# Supplementary Note: Sequence Changes in a Minibinder Against Pollen-Specific Protein C13

## The target and the starting binder

The target is pollen-specific protein C13 from an orchid (Orchidaceae); the sequence used may be a single domain of it. The structures described here are computed, and so is every binding effect: nothing has been measured.

Target sequence: MTKFELIGTLCLISSIALVSSSDTFSIQGRVYCDTCRVGFETNITEYISGAKVKVECTHFTTNKVKHYNEGVTDSTGSYKINVVDGHEDEICEVVLVNSSLENCKEIEIGRDRAQVLLANDGGISGKARHANSLGFLRNEPLPSCAKLLKEYYGLGEEE

The binder is a minibinder, a small helical protein.

Starting binder sequence: YSKYKIQQLFNRLITSMEENLDIKPSSKEALEEFFKQIKRRIKNFKKLFEEVFGKNYSKKEKKILEKYEEVEKKYEEKKKKNQ

In silico complex, binder last:
């Protein structure tokens, strides 16, 4: 019995495994209108249907930036982006691209992206990954914003 | 204290404005939009700050406003350099 046949089989298996050995992550999140321009969701937040986001990954050691799939939010302001392959050596982020809401299209630098882990580690079961909500800024704060903010902080003080 | 938390909010908005000073828009159109957005952010900050704290600012609130005015001045200087 020769070892030649076993070597040939292992090479074919390796080639097939390389072609078919991919994981698909499902990145989920929401896009909102920051109606008070405060950097977080409030009771008067408006979720944006038809907003566009993208996935961007930066390699730890080379600092090479890769752009991946885009997503568009549904009627609830939620998106789902499928990304193939593992990105264990990368920092991946969901990045705001466009808003469909006419009065709410401004992107605040430094608050335009949410980090997401695209790896099998960390005790997270399955391939669903949740990104923090991202917000476009409304052109002007809604008239009720000052009252809402005072109530929000006043409630914590008075209660 | 809740007043401290809302002061921290305004300080974070100022820091965001300071970080944007380093932005180098890639085109004349991007530069014009950049300054248009900055002007809108300055207007909205001032309006919201006054509506929240009123007319009689504490010592800490005055300091926040002074820092904000310093950042506003830096943007005016940046605008002049790009004209």
């Amino acid at each position: 019995m020769t070892k030649f046949e076993l070597i040939g089989t292992l090479c074919l298996i390796s080639s097939i495994a390389l072609v078919s050995s991919s994981d698909t992550f499902s990145i989920q999140g929401r896009v909102y209108c920051d109606t008070c321009r405060v950097g977080f969701e409030t009771n008067i937040t408006e979720y944006i249907s038809g907003a566009k986001v993208k996935v961007e990954c930066t390699h730890f050691t080379t600092n090479k930036v890769k752009h991946y799939n885009e997503g568009v939010t549904d009627s609830t302001g939620s998106y789902k982006i499928n990304v193939v392959d593992g990105h264990e050596d990368e920092i991946c982020e969901v990045v705001l691209v466009n808003s469909s809401l006419e009065n709410c299209k401004e992107i605040e630098i430094g608050r335009d992206r949410a980090q997401v882990l695209l790896a099998n580690d960390g005790g997270i079961s399955g391939k669903a990954r949740h990104a923090n909500s991202l917000g476009f800024l409304r052109n002007e704060p809604l008239p009720s914003c000052a009252k809402l903010l005072k109530e929000y902080y006043g409630l914590g003080e008075e209660e | 204290y809740s007043k401290y938390k809302i002061q921290q909010l305004f300080n974070r908005l100022i820091t965001s404005m300071e970080e944007n000073l380093d932005i180098k828009p890639s085109s004349k159109e991007a530069l014009e939009e950049f300054f248009k957005q900055i002007k809108r952010r300055i207007k909205n900050f001032k309006k919201l700050f006054e509506e929240v704290f009123g007319k009689n600012y504490s010592k800490k609130e005055k300091k926040i406003l002074e820092k904000y005015e310093e950042v506003e001045k830096k943007y005016e200087e940046k605008k002049k350099k790009n004209q």

The target site has two characters. One part is largely apolar, formed by V38 and F40 in a loop, C145, A146 and L149 in a helix, and Y153 near that helix's end. The other is charged, with acidic E106 and E108 close to basic R37 and R111, and with I109 beside them.

In the starting model, the binder's helix 1 sets I6 and L9 against the apolar part, while S16 hydrogen-bonds to target E108. Helix 2 places R40 and R41 in salt bridges with target E106 and E108, and rests L48 and V52 on the target helix. Each candidate below is compared with the current lead, the best design up to that point.

## R12E + S16I + V52I

R12E + S16I + V52I on the binder: predicted binding is up by a large margin, and this candidate becomes the current lead. On helix 1, R12 has no steady partner, and E12 only grazes target R111. S16 gives up its hydrogen bond to target E108, but I16 lies against E108, G110 and R111. On helix 2, V52 touches A146, and the larger I52 also reaches L149 and K150. Added apolar contact probably contributes, though the three substitutions are not separated.

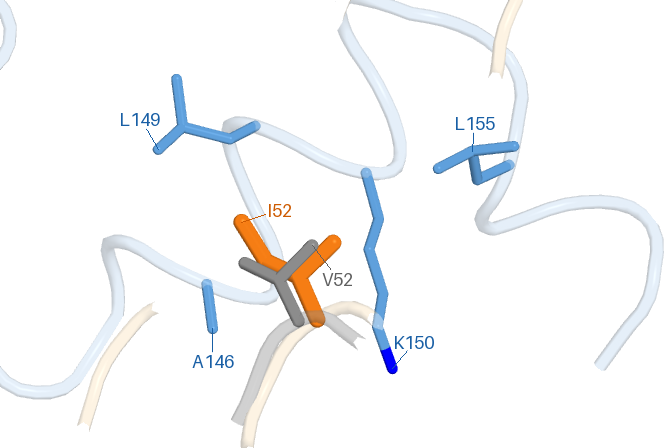
Close-up of V52I, with the old side chain in gray, the new one in orange and target residues A146, L149, K150 and L155 in blue. Only one of the repeated predictions is pictured each time, with dashes for its possible hydrogen bonds; the discussion ignores those that don't recur across predictions.

## E50K

Predicted binding to the target under E50K is severely impaired, so the current lead stays. E50 sits on helix 2 without a steady target contact, and with K50 the model finds no dependable placement for the binder. The substitution reverses a charge, but the contacts do not explain why that matters so much here.

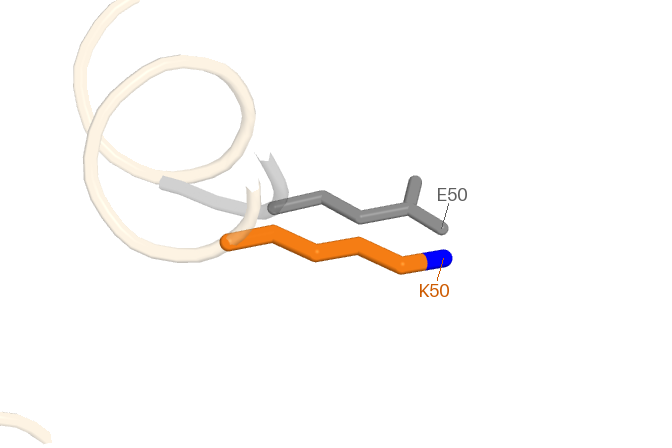
Close-up of E50K; no target residue is close enough to be drawn.

## Q37E

Introduce Q37E and what you get is a large predicted decline in binding; the lead is unchanged. Q37, on helix 2, rests against target E106. With E37 the docked arrangement is no longer reliable. The likely reason is charge: a neutral side chain tolerates an acidic neighbor, whereas a glutamate there would face repulsion.

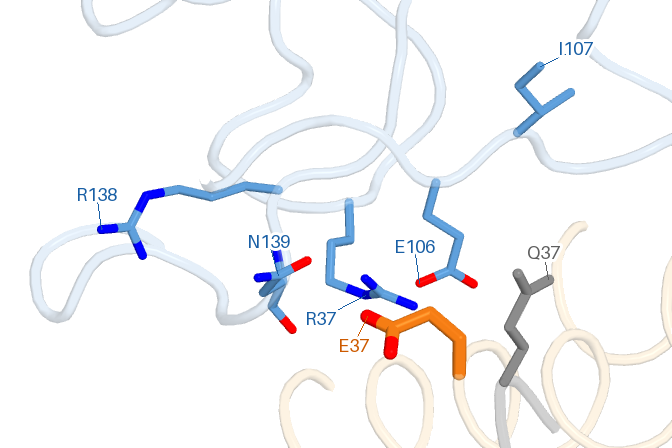
Close-up of Q37E, with target residues R37, E106, I107, R138 and N139.

## L9F + E32K + R40K

Probably, L9F + E32K + R40K leaves the binder binding the target much less tightly, and the lead is retained. L9 on helix 1 touches target V38. On helix 2, E32 touches nothing steadily, while R40 contacts R37 and N139 and pairs with E106. No trustworthy pose remains to show what replaces these contacts. Three substitutions arrive together, so the loss cannot be assigned to one of them.

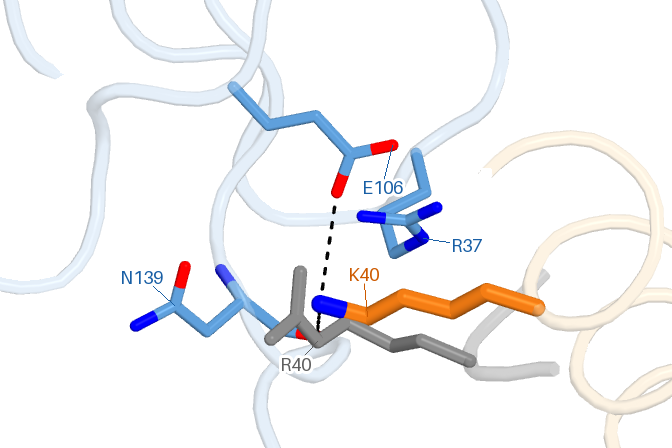
Close-up of R40K, with target residues R37, E106 and N139.

## K5M

Now, when it comes to K5M, predicted binding to the target stays about where it was, and the lead is kept. K5 lies in the loop before helix 1, against target Y153, and M5 keeps that contact. Both side chains are long and flexible, with enough hydrocarbon to lie along an aromatic ring, which may be why losing the charge costs little.

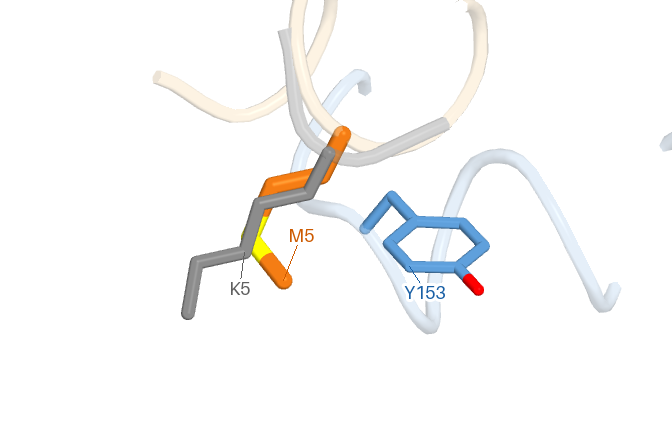
Close-up of K5M, with target residue Y153.

## S2T + R40H + R41E

Introducing S2T + R40H + R41E is predicted to lower binding to the target by a large margin, and the lead stands. S2, in the N-terminal loop, hydrogen-bonds to the backbone of target Y153. On helix 2, R40 pairs with E106, and R41 pairs with both E106 and E108. The variant has no reliable pose. R41E puts a negative charge where the target is already acidic, a plausible source of trouble, but the trio does not isolate it.

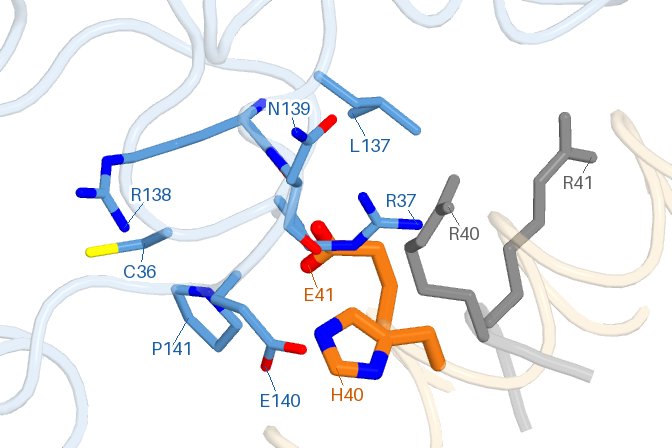
Close-up of R40H and R41E, with target residues C36, R37, L137, R138, N139, E140 and P141.

## L13M

L13M on the binder: predicted binding is up by a large margin, and M13 is carried forward in a new lead. L13, on helix 1, only grazes target R37 and R111, whereas M13 settles against V38 and F40. The binder also shifts: L9 gains L149 but gives up V38, and I16 leaves E108 and G110. Methionine's longer, flexible apolar side chain probably suits this hydrophobic patch, although the shift may contribute as well.

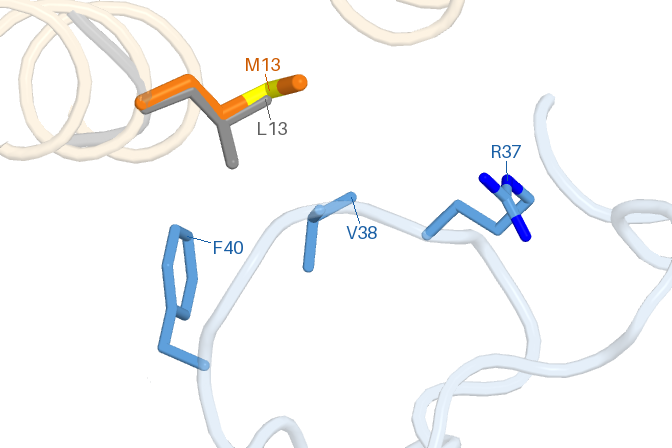
Close-up of L13M, with target residues R37, V38 and F40.

## N20E

Predicted binding to the target under N20E is impaired, and the lead does not change. N20, at the far end of helix 1, has no steady contact in the lead. E20 comes close to target E108, and two negative charges near each other offer a simple explanation for the loss.

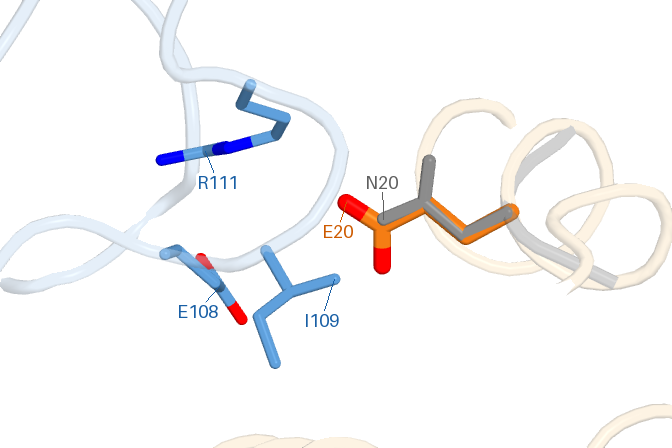
Close-up of N20E, with target residues E108, I109 and R111.

## Q37I + R40E + L48Q

Introduce Q37I + R40E + L48Q and what you get is a large predicted decline in binding; the lead remains. All three positions are on helix 2. In the lead, the Q37 side chain hydrogen-bonds to the backbone of target I107 and I109, R40 forms salt bridges with E106 and E140, and L48 rests on C145, A146 and L149. The variant has no dependable pose. R40E would turn attraction to those acids into repulsion, but any of the three could be responsible.

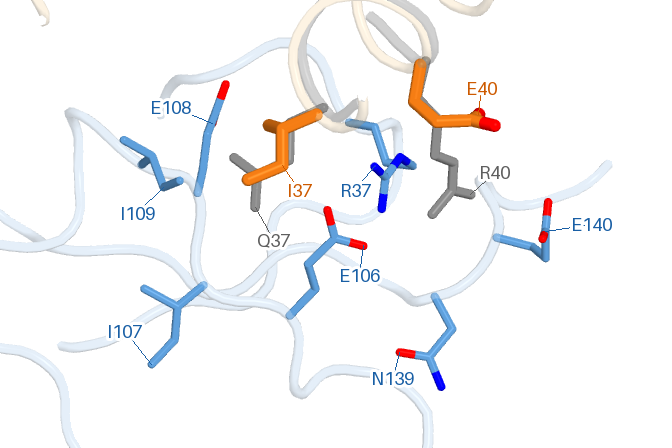
Close-up of Q37I and R40E, with target residues R37, E106, I107, E108, I109, N139 and E140.

## L9K + I16A

Probably, L9K + I16A leaves the binder binding the target less tightly, so the lead is not replaced. On helix 1, L9 touches F40, L149 and Y153, and K9 loses L149. I16 lies against F40 and R111, while the much smaller A16 only grazes R111. Reduced apolar contact fits the predicted loss, though the two substitutions' shares are unknown.

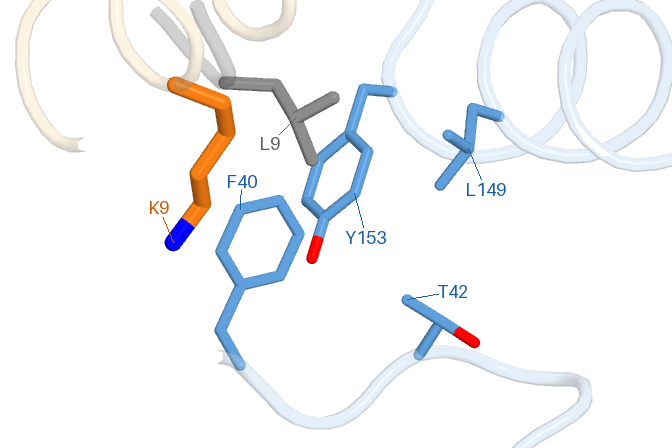
Close-up of L9K, with target residues F40, T42, L149 and Y153.

## R40K + K43E

Now, when it comes to R40K + K43E, predicted binding to the target stays about where it was, and the lead is kept. K40 retains the salt bridge with target E106 but loses the one with E140 and the hydrogen bond to the backbone of N139. Position 43, also on helix 2, has no steady contact before or after. Keeping a positive charge at position 40 may be enough to hold binding here.

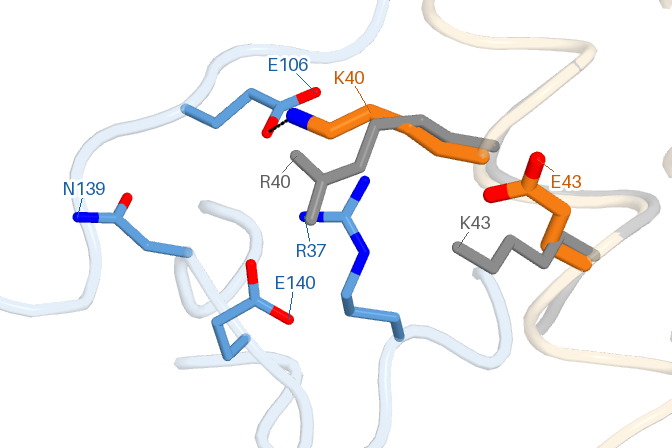
Close-up of R40K and K43E, with target residues R37, E106, N139 and E140.

## M13F + E19K

Introducing M13F + E19K is predicted to lower binding to the target, and the lead stays in place. M13 touches V38 and F40, while F13 keeps only V38. E19, further along helix 1, has no steady contact in either form. The binder shifts, and L9 loses F40 and L149. The rigid, bulky phenylalanine may fit less well than methionine, but E19K came with it.

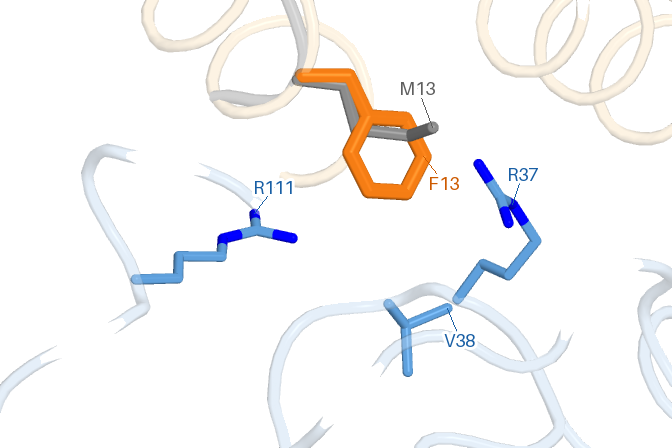
Close-up of M13F, with target residues R37, V38 and R111.

## R40S + E51Y

R40S + E51Y on the binder: predicted binding is down by a large margin, and the lead holds. S40 has no charge with which to keep R40's salt bridges to target E106 and E140. E51, on helix 2, only grazes A146 and K150, and Y51 is far bulkier. The pose is unreliable, and the pair leaves open which substitution does the harm.

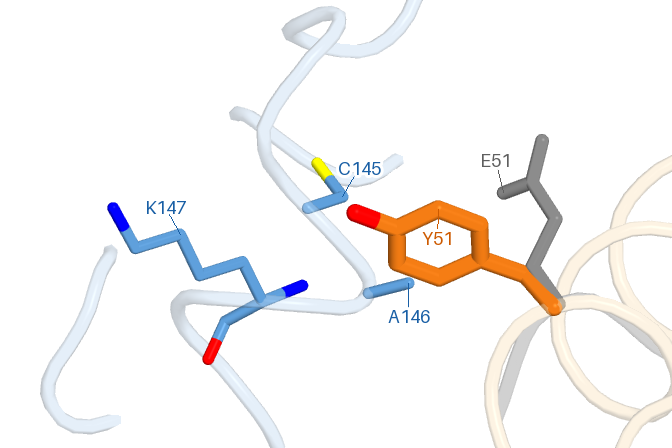
Close-up of E51Y, with target residues C145, A146 and K147.

## I6R + Q37E + L48T

Predicted binding to the target under I6R + Q37E + L48T is severely impaired, and the lead is untouched. I6, on helix 1, touches L149 and Y153, and L48 covers C145, A146 and L149. I6R and L48T put polar side chains at these apolar contacts, and Q37E again brings a negative charge toward acidic residues. The model gives no dependable pose, and the substitutions cannot be separated, although Q37E alone was damaging in the earlier lead.

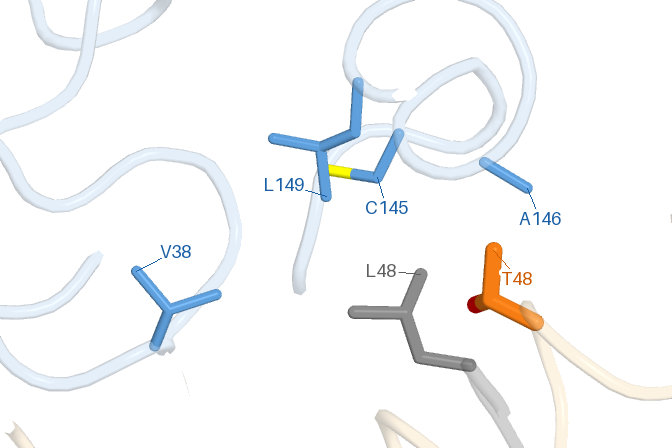
Close-up of L48T, with target residues V38, C145, A146 and L149.

## A30I + R40K

Introduce A30I + R40K and what you get is a large predicted decline in binding; the lead stays the same. A30, on helix 2, sits lightly beside target I109. R40K was tolerated alongside K43E, so suspicion falls on the bulkier I30, which may crowd this spot. With no reliable pose, that remains a guess.

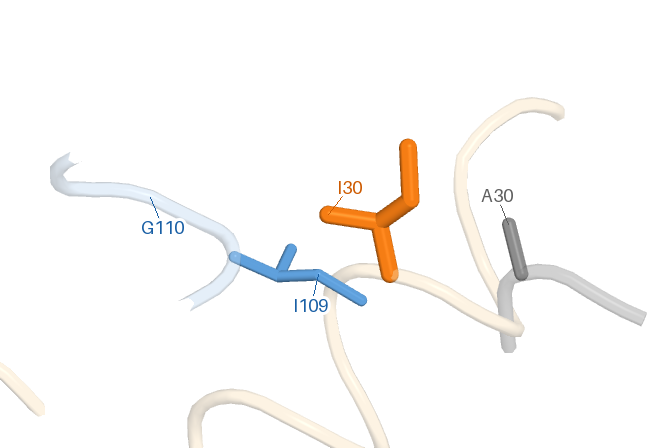
Close-up of A30I, with target residues I109 and G110.

## F34L + N44D

Probably, F34L + N44D leaves the binder binding the target more tightly, and the pair is carried into a new lead. On helix 2, L34 keeps F34's contact with target I109. N44 hydrogen-bonds to the backbone of C36 and R37, and D44 instead forms a salt bridge with R37. Opposite charges offer a likely reason, though F34L is not ruled out. Elsewhere, E19 gains a salt bridge with R111, and N20 a hydrogen bond to E108.

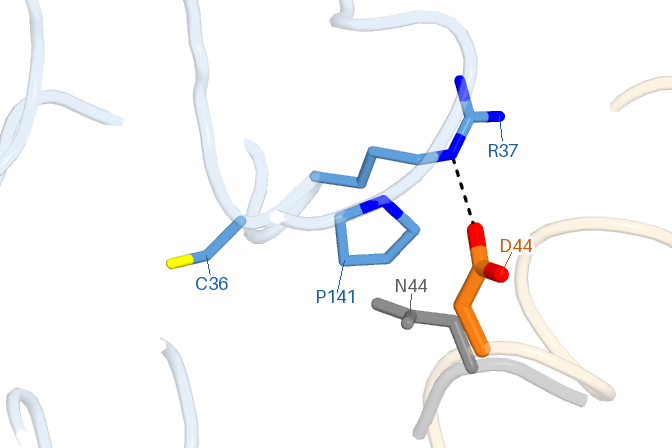
Close-up of N44D, with target residues C36, R37 and P141.

## Y1H + Q37V + S58Y

Now, when it comes to Y1H + Q37V + S58Y, predicted binding to the target gets worse, and the lead is kept. In the N-terminal loop, H1 loses Y1's contact with target Y152. V37 still touches E108 and I109 but cannot make Q37's hydrogen bonds to the backbone of I107 and I109. Position 58, in a loop, has no steady contact either way. The lost hydrogen bonds may matter, but the trio does not prove it.

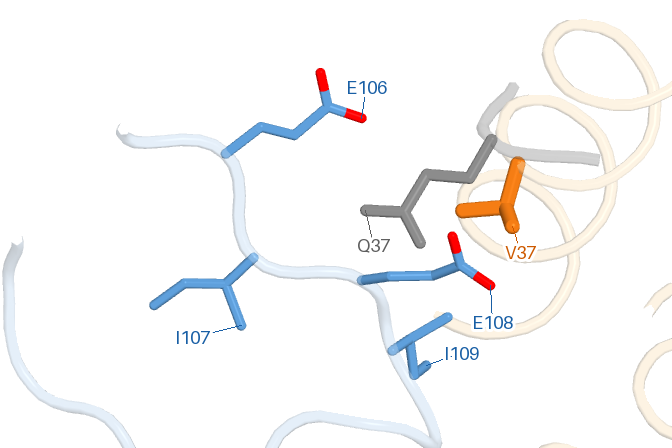
Close-up of Q37V, with target residues E106, I107, E108 and I109.

## Y1Q

Introducing Y1Q is predicted to leave binding to the target about the same, and the lead is not replaced. Q1 loses the contact with Y152, while K5 gains a salt bridge with target E158. The aromatic contact at position 1 therefore seems dispensable in this model.

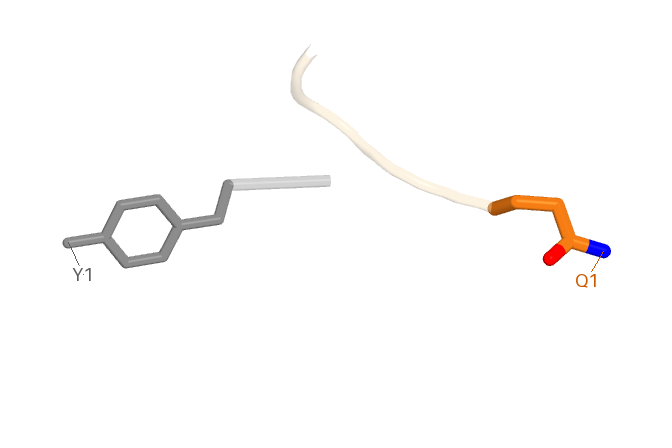
Close-up of Y1Q; no target residue is close enough to be drawn.

## The final design

The best design overall is the F34L + N44D candidate. Relative to the start, it carries R12E, S16I, V52I, L13M, F34L and N44D, and its predicted binding is far stronger.

Final binder sequence: YSKYKIQQLFNEMITIMEENLDIKPSSKEALEELFKQIKRRIKDFKKLFEEIFGKNYSKKEKKILEKYEEVEKKYEEKKKKNQ

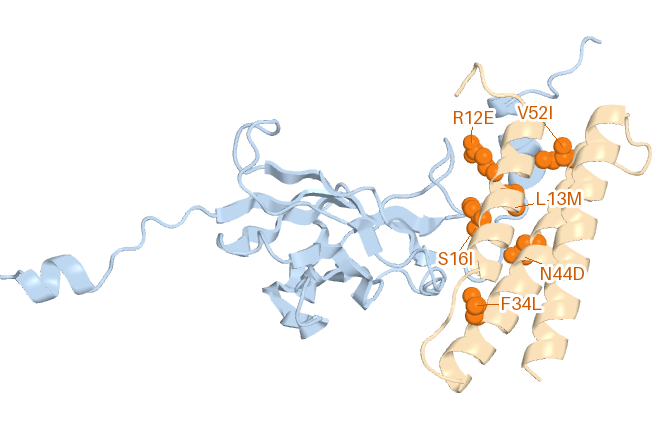
The whole final complex, with the target in pale blue, the binder in pale orange and the side chains that differ from the start as orange spheres.

## What this target wants from a binder

The predictions favor an apolar face on helix 1. I6, L9, M13 and I16 meet F40, V38, L149 and Y153, and flexible methionine is the best residue tried at position 13. Polar or smaller replacements at positions 6, 9 and 16 appear only in weaker candidates, always in combination. On helix 2, L48 and I52 extend this apolar contact along the target helix.

The charged part calls for matching. Positive side chains at positions 40 and 41 suit acidic E106, E108 and E140; lysine can stand in for R40 in one pairing, but not in every combination. D44 suits R37. Position 37 favors glutamine, neutral and able to hydrogen-bond to the target backbone.

The clearest things to avoid are added negative charges facing the acidic residues: Q37E and N20E each weaken predicted binding on their own. E50K is also best avoided, for reasons the contacts do not show. Positions 1 and 5 are more forgiving, since Y1Q and K5M change little.